# Side-chain substitutions in a minibinder against aminoglycoside 6'-N-acetyltransferase I

An arginine in a loop just ahead of a helix marked the binding site on the target, aminoglycoside 6'-N-acetyltransferase I from Hyphomicrobiales. A 78-residue minibinder lay across this loop and two neighboring helices, mainly through its own first helix. All structures were computed, and the binding effects estimated from them have not been tested experimentally.

Target sequence: MTFAIKRLRPGDEALFANIADDVFDAPVEPARLAIYLSSPSHMMVAAVQDGLMVGQCAGVIHCHIDKAAELYVDDLGSMSTHRRQGIAAAMLTELFEWSRELGCEEAWLATEHDNDVAKTFYRGFSPIEDASIQFYLFKL

Starting binder sequence: GKMTKEEREEFKEDFLDALLDVIHFRVFEEKWSRDEIVELASNQLENLDENVDIDEELYEQIREQIWKDVEEMLEERQ

Co-folded model of the target and the binder:
Amino acid sequence: MTFAIKRLRPGDEALFANIADDVFDAPVEPARLAIYLSSPSHMMVAAVQDGLMVGQCAGVIHCHIDKAAELYVDDLGSMSTHRRQGIAAAMLTELFEWSRELGCEEAWLATEHDNDVAKTFYRGFSPIEDASIQFYLFKL
Amino acid sequence: GKMTKEEREEFKEDFLDALLDVIHFRVFEEKWSRDEIVELASNQLENLDENVDIDEELYEQIREQIWKDVEEMLEERQ
């Protein structure tokens, strides 16, 4: 691999100094970053090449009192010029391994019904269930 | 609907990005066998052909590029 995969922890804020296009949807806010990195259930794996963050994969551990924890895969983004090099797959694989170490037995995510590109990527990880579900969104 | 030329090219590149990223990782980091890689690519191409509304020419362009890149990766690993 020509990139490094890193599990982000408190103190890793410097890795966000140089972020490639398309890794995040908007500029990273330092105060929000500090809160995220100090939140035990909130995880992020980054791909770094030559001091540039070229990818990120974020997830949240959902804890339960009567069954094993599960990982929700929240976001995945990578630099367009670094695609097809296994960066996205490496980040997701590392997030899965990290979540297993923390006691998760399953991971889940959802994507838009017509997002065949995302479906293609995630099907490459042999999901045990791959189905349409009803989605509800409420304003609070 | 019929895809514009720009939409066709964007879909092709995005699909290749998604599938070849996974295949690259399986080939070079996880060291999957040739048979496992061929099965992965074949299953994804079958799903594309059967379940995604794209024309035959676009499908063949994607299929040809996938097999070219897969063979190149496997030979490079050897």

Each variant introduced binder substitutions into the running best, initially the starting design.

## 1. D17N/F25R/L40Y

D17N/F25R/L40Y was expected to reduce affinity sharply. Binder Asp17 had formed salt bridges with target Arg83 and Arg84, whereas neutral asparagine offered only packing and a hydrogen bond to Arg84. Binder Phe25 had covered target Ala89, Ala90 and Thr93; arginine hydrogen-bonded to Thr93 but left Ala90. Binder position 40, on the second helix, remained marginal. Lost charge pairing and nonpolar contact may both have mattered.

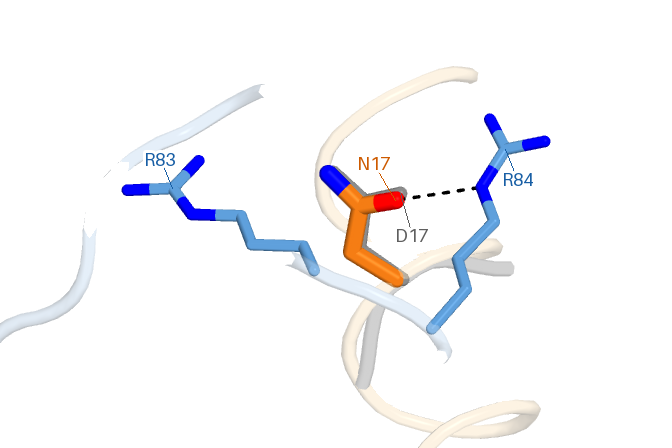
D17N beside target Arg83 and Arg84, with the old side chain gray, the new one orange and target residues blue. In every panel, a dashed line is a polar contact in that particular model; the text goes by what most predictions agree on, which may be fewer bonds.

## 2. L20Q/D21P/E29L

A large reduction in affinity was expected for L20Q/D21P/E29L, which could not be placed reliably on the target. Binder Asp21 had accepted backbone hydrogen bonds from target Gly86 through Ala89, capping the start of a helix. Proline cannot do this and could distort the binder's own helix. Binder Leu20 and Glu29 had contacted target Arg84 and Met1, respectively.

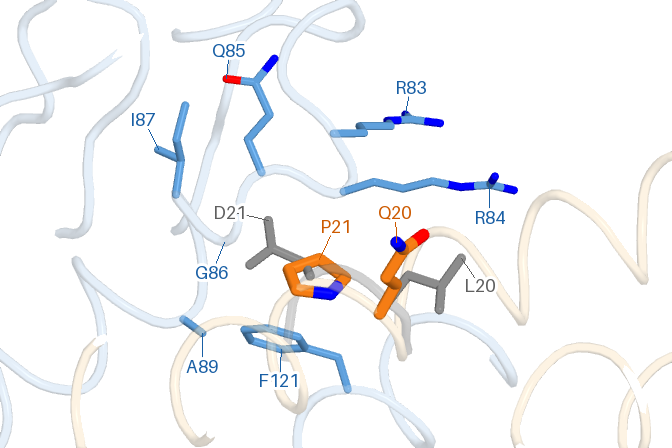
D21P and L20Q near target Arg84, Gly86 and Ile87.

## 3. E29K/L40T/Q44R

E29K/L40T/Q44R was expected to reduce affinity greatly. Binder Lys29 lost the contact with target Met1, and binder Thr40 had no stable partner. On the binder's second helix, Gln44 had hydrogen-bonded to the backbone of target Thr120; arginine instead brought a potentially repulsive charge near target Arg123.

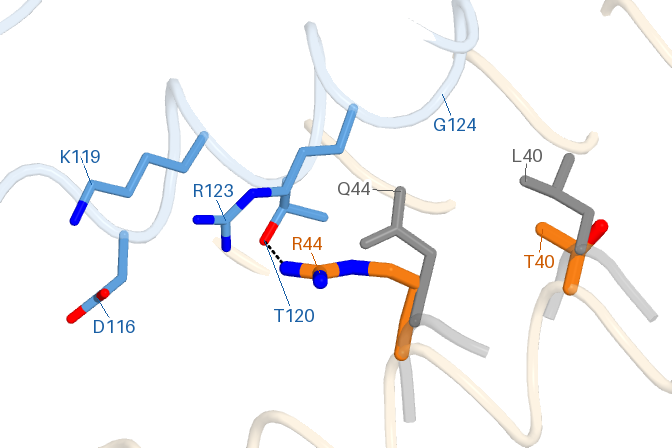
Q44R and L40T near target Thr120, Arg123 and Gly124.

## 4. L19R/F25L

With L19R/F25L, expected affinity fell steeply, and no dependable complex emerged. Binder Leu19 had only grazed target Thr120, but a long, charged replacement may have fitted poorly. Leucine at binder position 25 may also have covered target Ala89 and Ala90 less well than the aromatic ring.

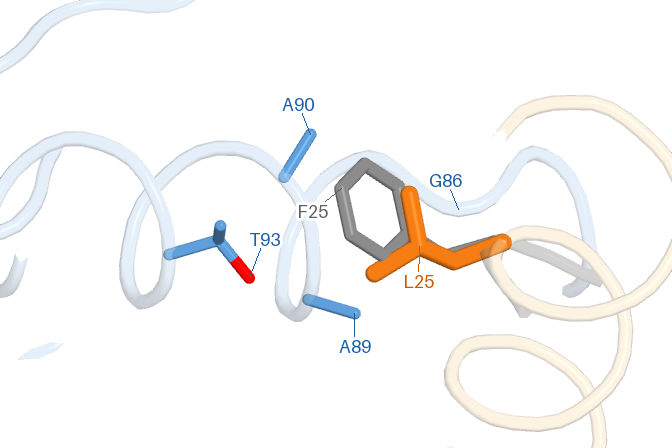
F25L beside target Ala89, Ala90 and Thr93.

## 5. F11V/D14A/F25Q

F11V/D14A/F25Q was expected to reduce affinity. Binder Gln25 still lay against target Ala89 and Ala90 but lost Thr93, and its polar amide probably suited the alanine methyl groups poorly. Binder Val11 gave up a faint contact with target Asp116, while binder Ala14 preserved packing against target Val117.

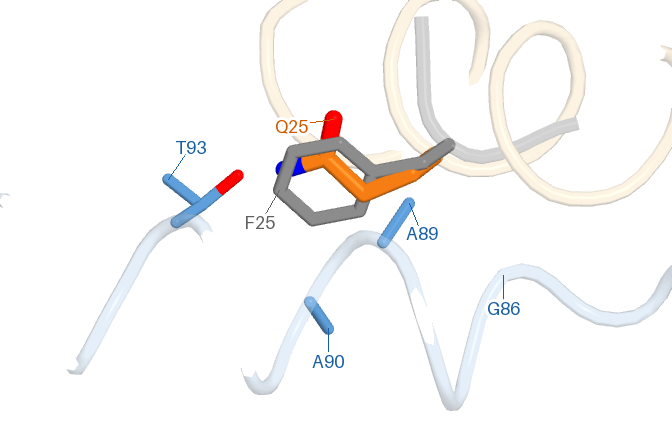
F25Q beside target Ala89, Ala90 and Thr93.

## 6. D21E/R26S/V52T

D21E/R26S/V52T was expected to reduce affinity substantially. Binder Glu21 kept the helix cap and extended it to the backbone of target Arg84 and Gln85. However, replacing binder Arg26 removed a backbone hydrogen bond to target Gly124 and packing against Phe125, and Thr52 in the binder's loop only brushed target Asp116. These losses, or glutamate's greater flexibility, may have outweighed the added bonds.

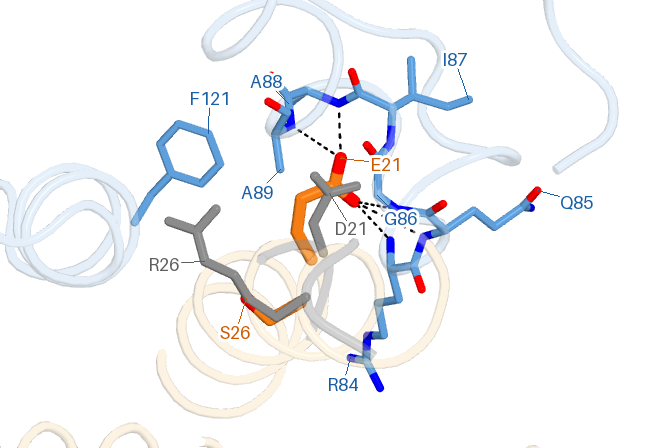
D21E and R26S with target Arg84 through Ala89.

## 7. L20K/H24N

Much lower affinity was expected for L20K/H24N. Binder Lys20 rested against target Arg84 as leucine had, but now set like charges together, a plausible penalty. The shorter binder Asn24 retained histidine's packing partners while shifting its backbone hydrogen bond from target Gln85 to Arg84.

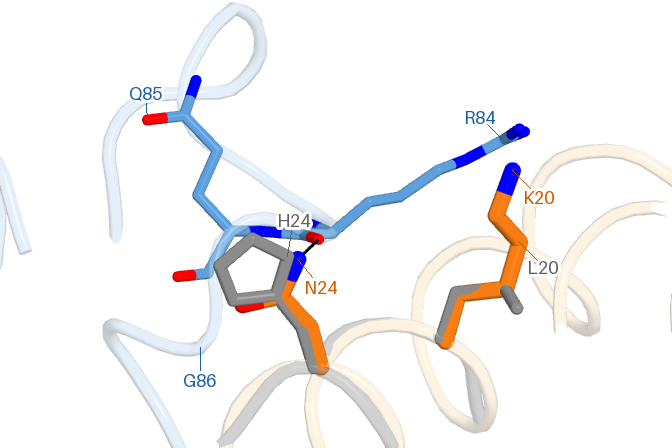
H24N and L20K beside target Arg84, Gln85 and Gly86.

## 8. E13D/L19W/F25L

E13D/L19W/F25L was expected to reduce affinity severely, and its binding position was uncertain. The substitutions shortened binder Glu13, a salt-bridge partner of target Arg84, added bulk near target Thr120 and removed the binder's Phe25 ring. Sharing F25L with variant 4 cast suspicion on that substitution without isolating it.

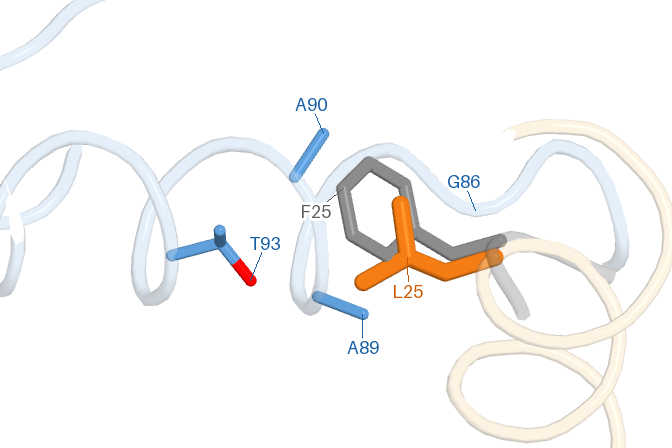
F25L with target Gly86, Ala89, Ala90 and Thr93.

## 9. F15Y/Q44R

F15Y/Q44R was expected to enhance affinity and became the running best. Binder Tyr15 preserved the ring's packing against target Thr120 and added a hydrogen bond to it, a natural pairing of hydroxyl groups. Binder Arg44 lost glutamine's backbone bond but packed against target Arg123 despite their like charges. Nearby, binder Phe11 gained contact with target Val117, and binder Ala18 left Thr120. The tyrosine bond was a plausible contributor, although neither substitution was tested alone.

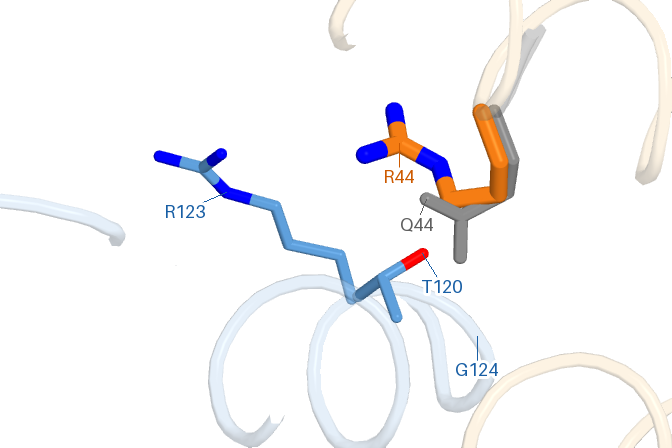
Q44R beside target Thr120, Arg123 and Gly124.

## 10. F11L/Y15D/A18I

A large loss of affinity was expected from F11L/Y15D/A18I, which yielded no reliable bound arrangement. It removed the binder's aromatic rings from target Asp116, Val117 and Thr120. Branched isoleucine may also have crowded the space where binder Ala18 had met target Val117 and Phe121.

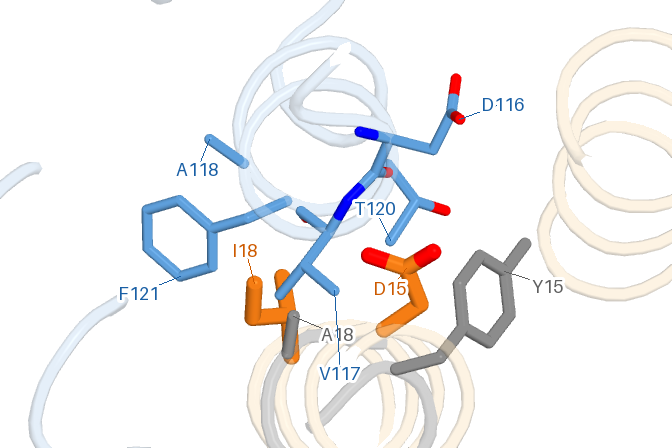
A18I and Y15D, overlaid on the earlier design's pose, near target Val117, Thr120 and Phe121.

## 11. E13Q/E29R/V52P

E13Q/E29R/V52P was expected to enhance affinity and was carried forward alongside F15Y/Q44R. Binder Gln13 exchanged a salt bridge with target Arg84 for a hydrogen bond and kept its backbone bond. Binder Arg29 lay against target Phe3 rather than Met1, possibly allowing a cation–aromatic interaction. Binder Pro52 left target Asp116, while binder Asn51 gained a hydrogen bond to it, perhaps because proline reshaped the loop. The close like-charge approach between binder Arg44 and target Arg123 also disappeared. These contributions could not be separated.

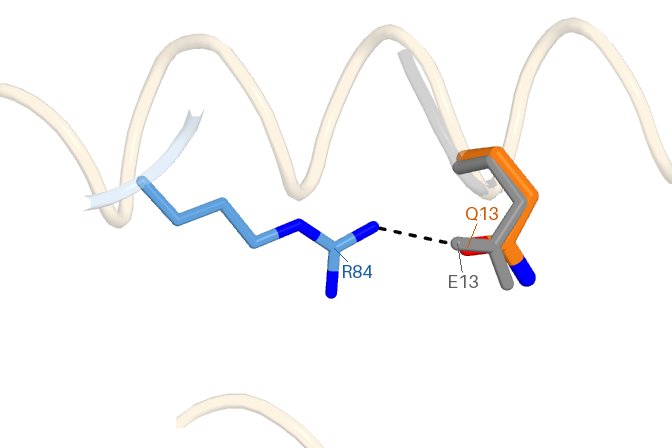
E13Q beside target Arg84.

## 12. L19Q/F25W

L19Q/F25W was expected to reduce affinity strongly. Binder Trp25 reached target Gly86 but lost Thr93, suggesting that the larger ring sat differently on the helix. Binder Gln19 remained barely in contact with target Thr120, so the contacts did not reveal its role.

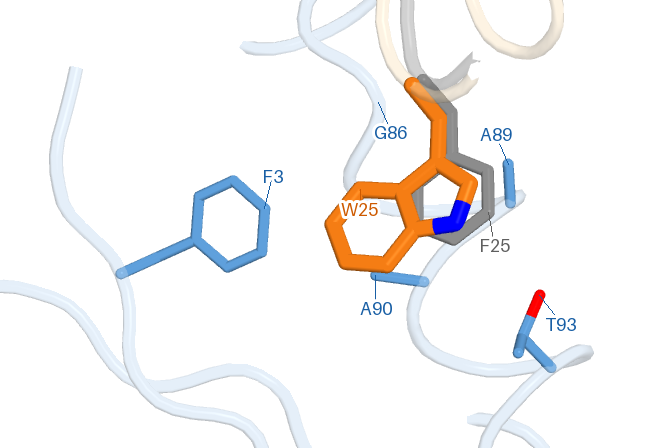
F25W near target Gly86, Ala89, Ala90 and Thr93.

## 13. F11G/D21W/V22W

For F11G/D21W/V22W, expected affinity dropped sharply, with no credible placement on the target. Glycine removed the binder's ring from target Asp116 and Val117. Bulky tryptophans replaced the binder's capping Asp21 and its compact Val22, which had nestled against target Phe121, Gly124 and Phe125, and probably overfilled both sites.

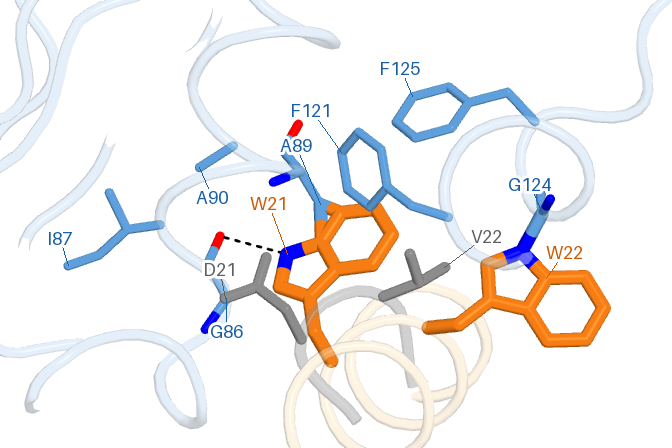
D21W and V22W near target Gly86, Ile87, Phe121 and Phe125.

## 14. L19F/R44I

L19F/R44I was expected to reduce affinity greatly. Binder Ile44 still met target Thr120 and Arg123, and binder Phe19 remained peripheral. Binder Leu16 lost its packing against target Arg84, but the modest contact changes did not explain so large an effect.

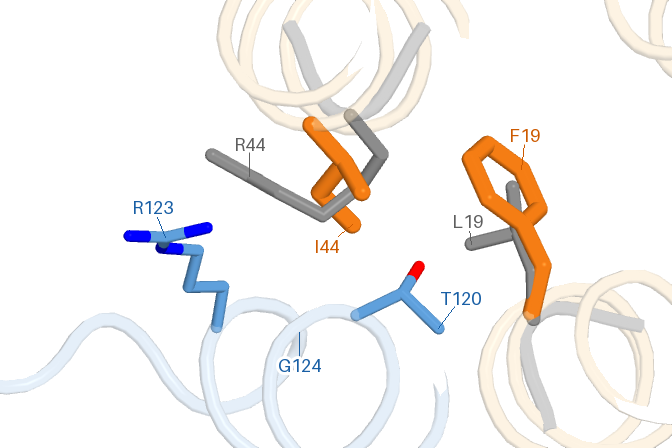
R44I and L19F near target Thr120, Arg123 and Gly124.

## 15. L16F/D21G/R44K

A steep reduction in affinity was expected for L16F/D21G/R44K, whose bound orientation was unresolved. Glycine removed the binder's capping carboxylate and may have destabilized its helix. The bulkier binder Phe16 and the lysine at position 44 could also have disturbed contacts with target Arg84 and Arg123.

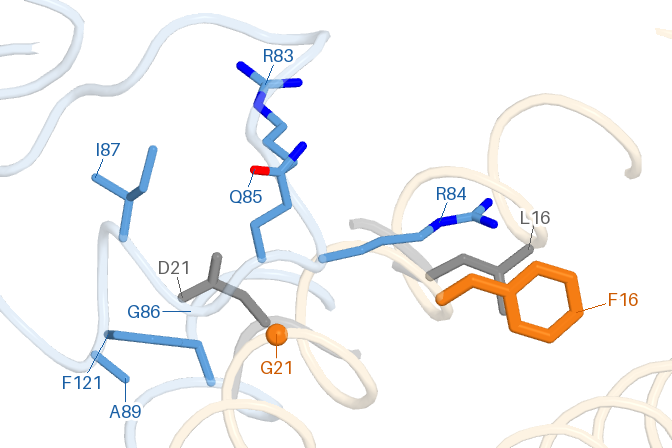
D21G and L16F near target Arg84, Gly86 and Ile87.

## 16. L16A/N47D

L16A/N47D was expected to leave affinity essentially unchanged and was not retained. On the binder's second helix, Asp47 turned asparagine's packing against target Arg123 into a salt bridge, while binder Ala16 surrendered most of leucine's contact with target Arg84. The effects may have cancelled, or both may have been small.

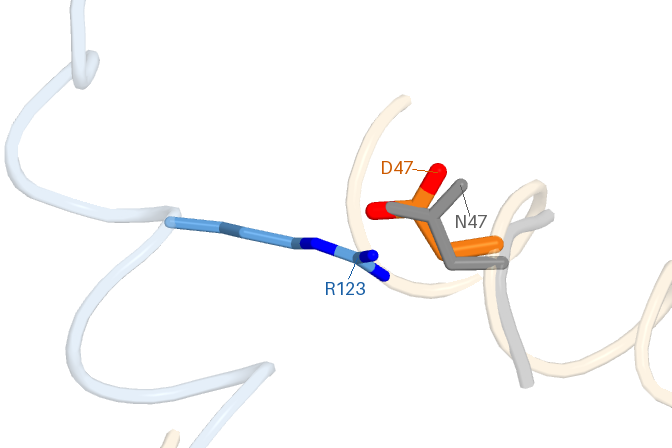
N47D beside target Arg123.

## 17. F11N/R26L/R44N

F11N/R26L/R44N was expected to reduce affinity substantially and gave no trustworthy complex. Leucine's side chain could not reproduce binder Arg26's hydrogen bond to target Gly124. The small, polar asparagines probably covered target Val117, Thr120 and Arg123 less well than binder Phe11 and Arg44 had.

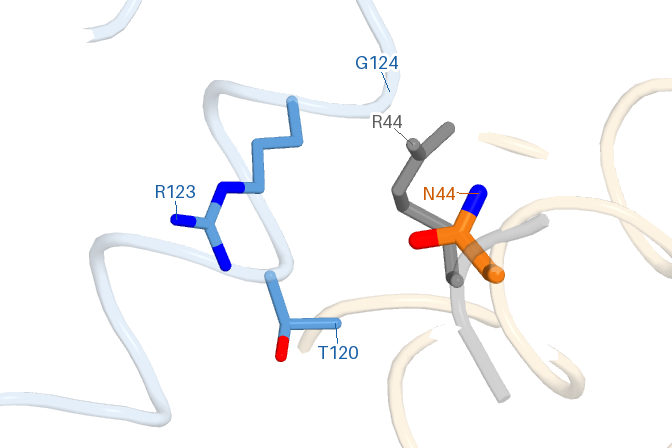
R44N near target Thr120, Arg123 and Gly124.

## Best design and predicted preferences

Variant 11, carrying E13Q/F15Y/E29R/Q44R/V52P, was best overall, with a confidently modeled interface and higher expected affinity than the starting design.

Final binder sequence: GKMTKEEREEFKQDYLDALLDVIHFRVFREKWSRDEIVELASNRLENLDENPDIDEELYEQIREQIWKDVEEMLEERQ

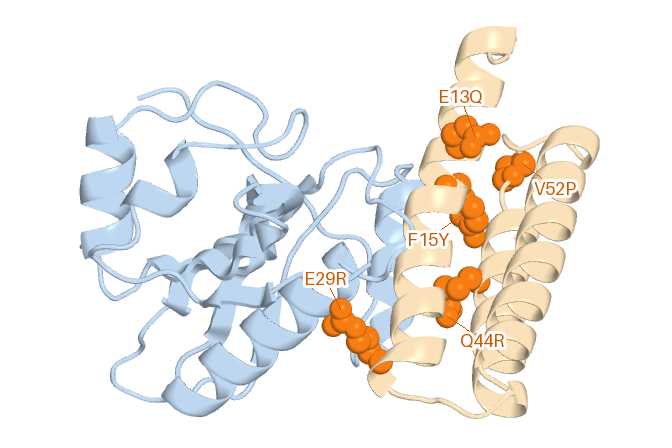
The final complex, with the target pale blue, the binder pale orange and side chains differing from the start as orange spheres.

Because substitutions came in groups, preferences at individual positions remained inferences. The predictions favored a binder helix with Asp21 capping the target backbone at Gly86 through Ala89, Asp17 pairing with target Arg83 and Arg84, and Leu20 and His24 lining that loop. Against the target's helices, they favored binder Phe11, Tyr15 and Phe25 for aromatic packing, compact Ala18 and Val22, and Arg26 for a backbone hydrogen bond. Binder Gln13, Arg29, Arg44 and Pro52 were favored in the combinations tested.

The predictions argued against placing positive charge beside target Arg84, enlarging binder positions 18 and 22, or replacing binder Asp21 or Phe25. Every variant that replaced binder Leu19 also fared much worse, so its slight contact with the target was no assurance that it could be changed freely.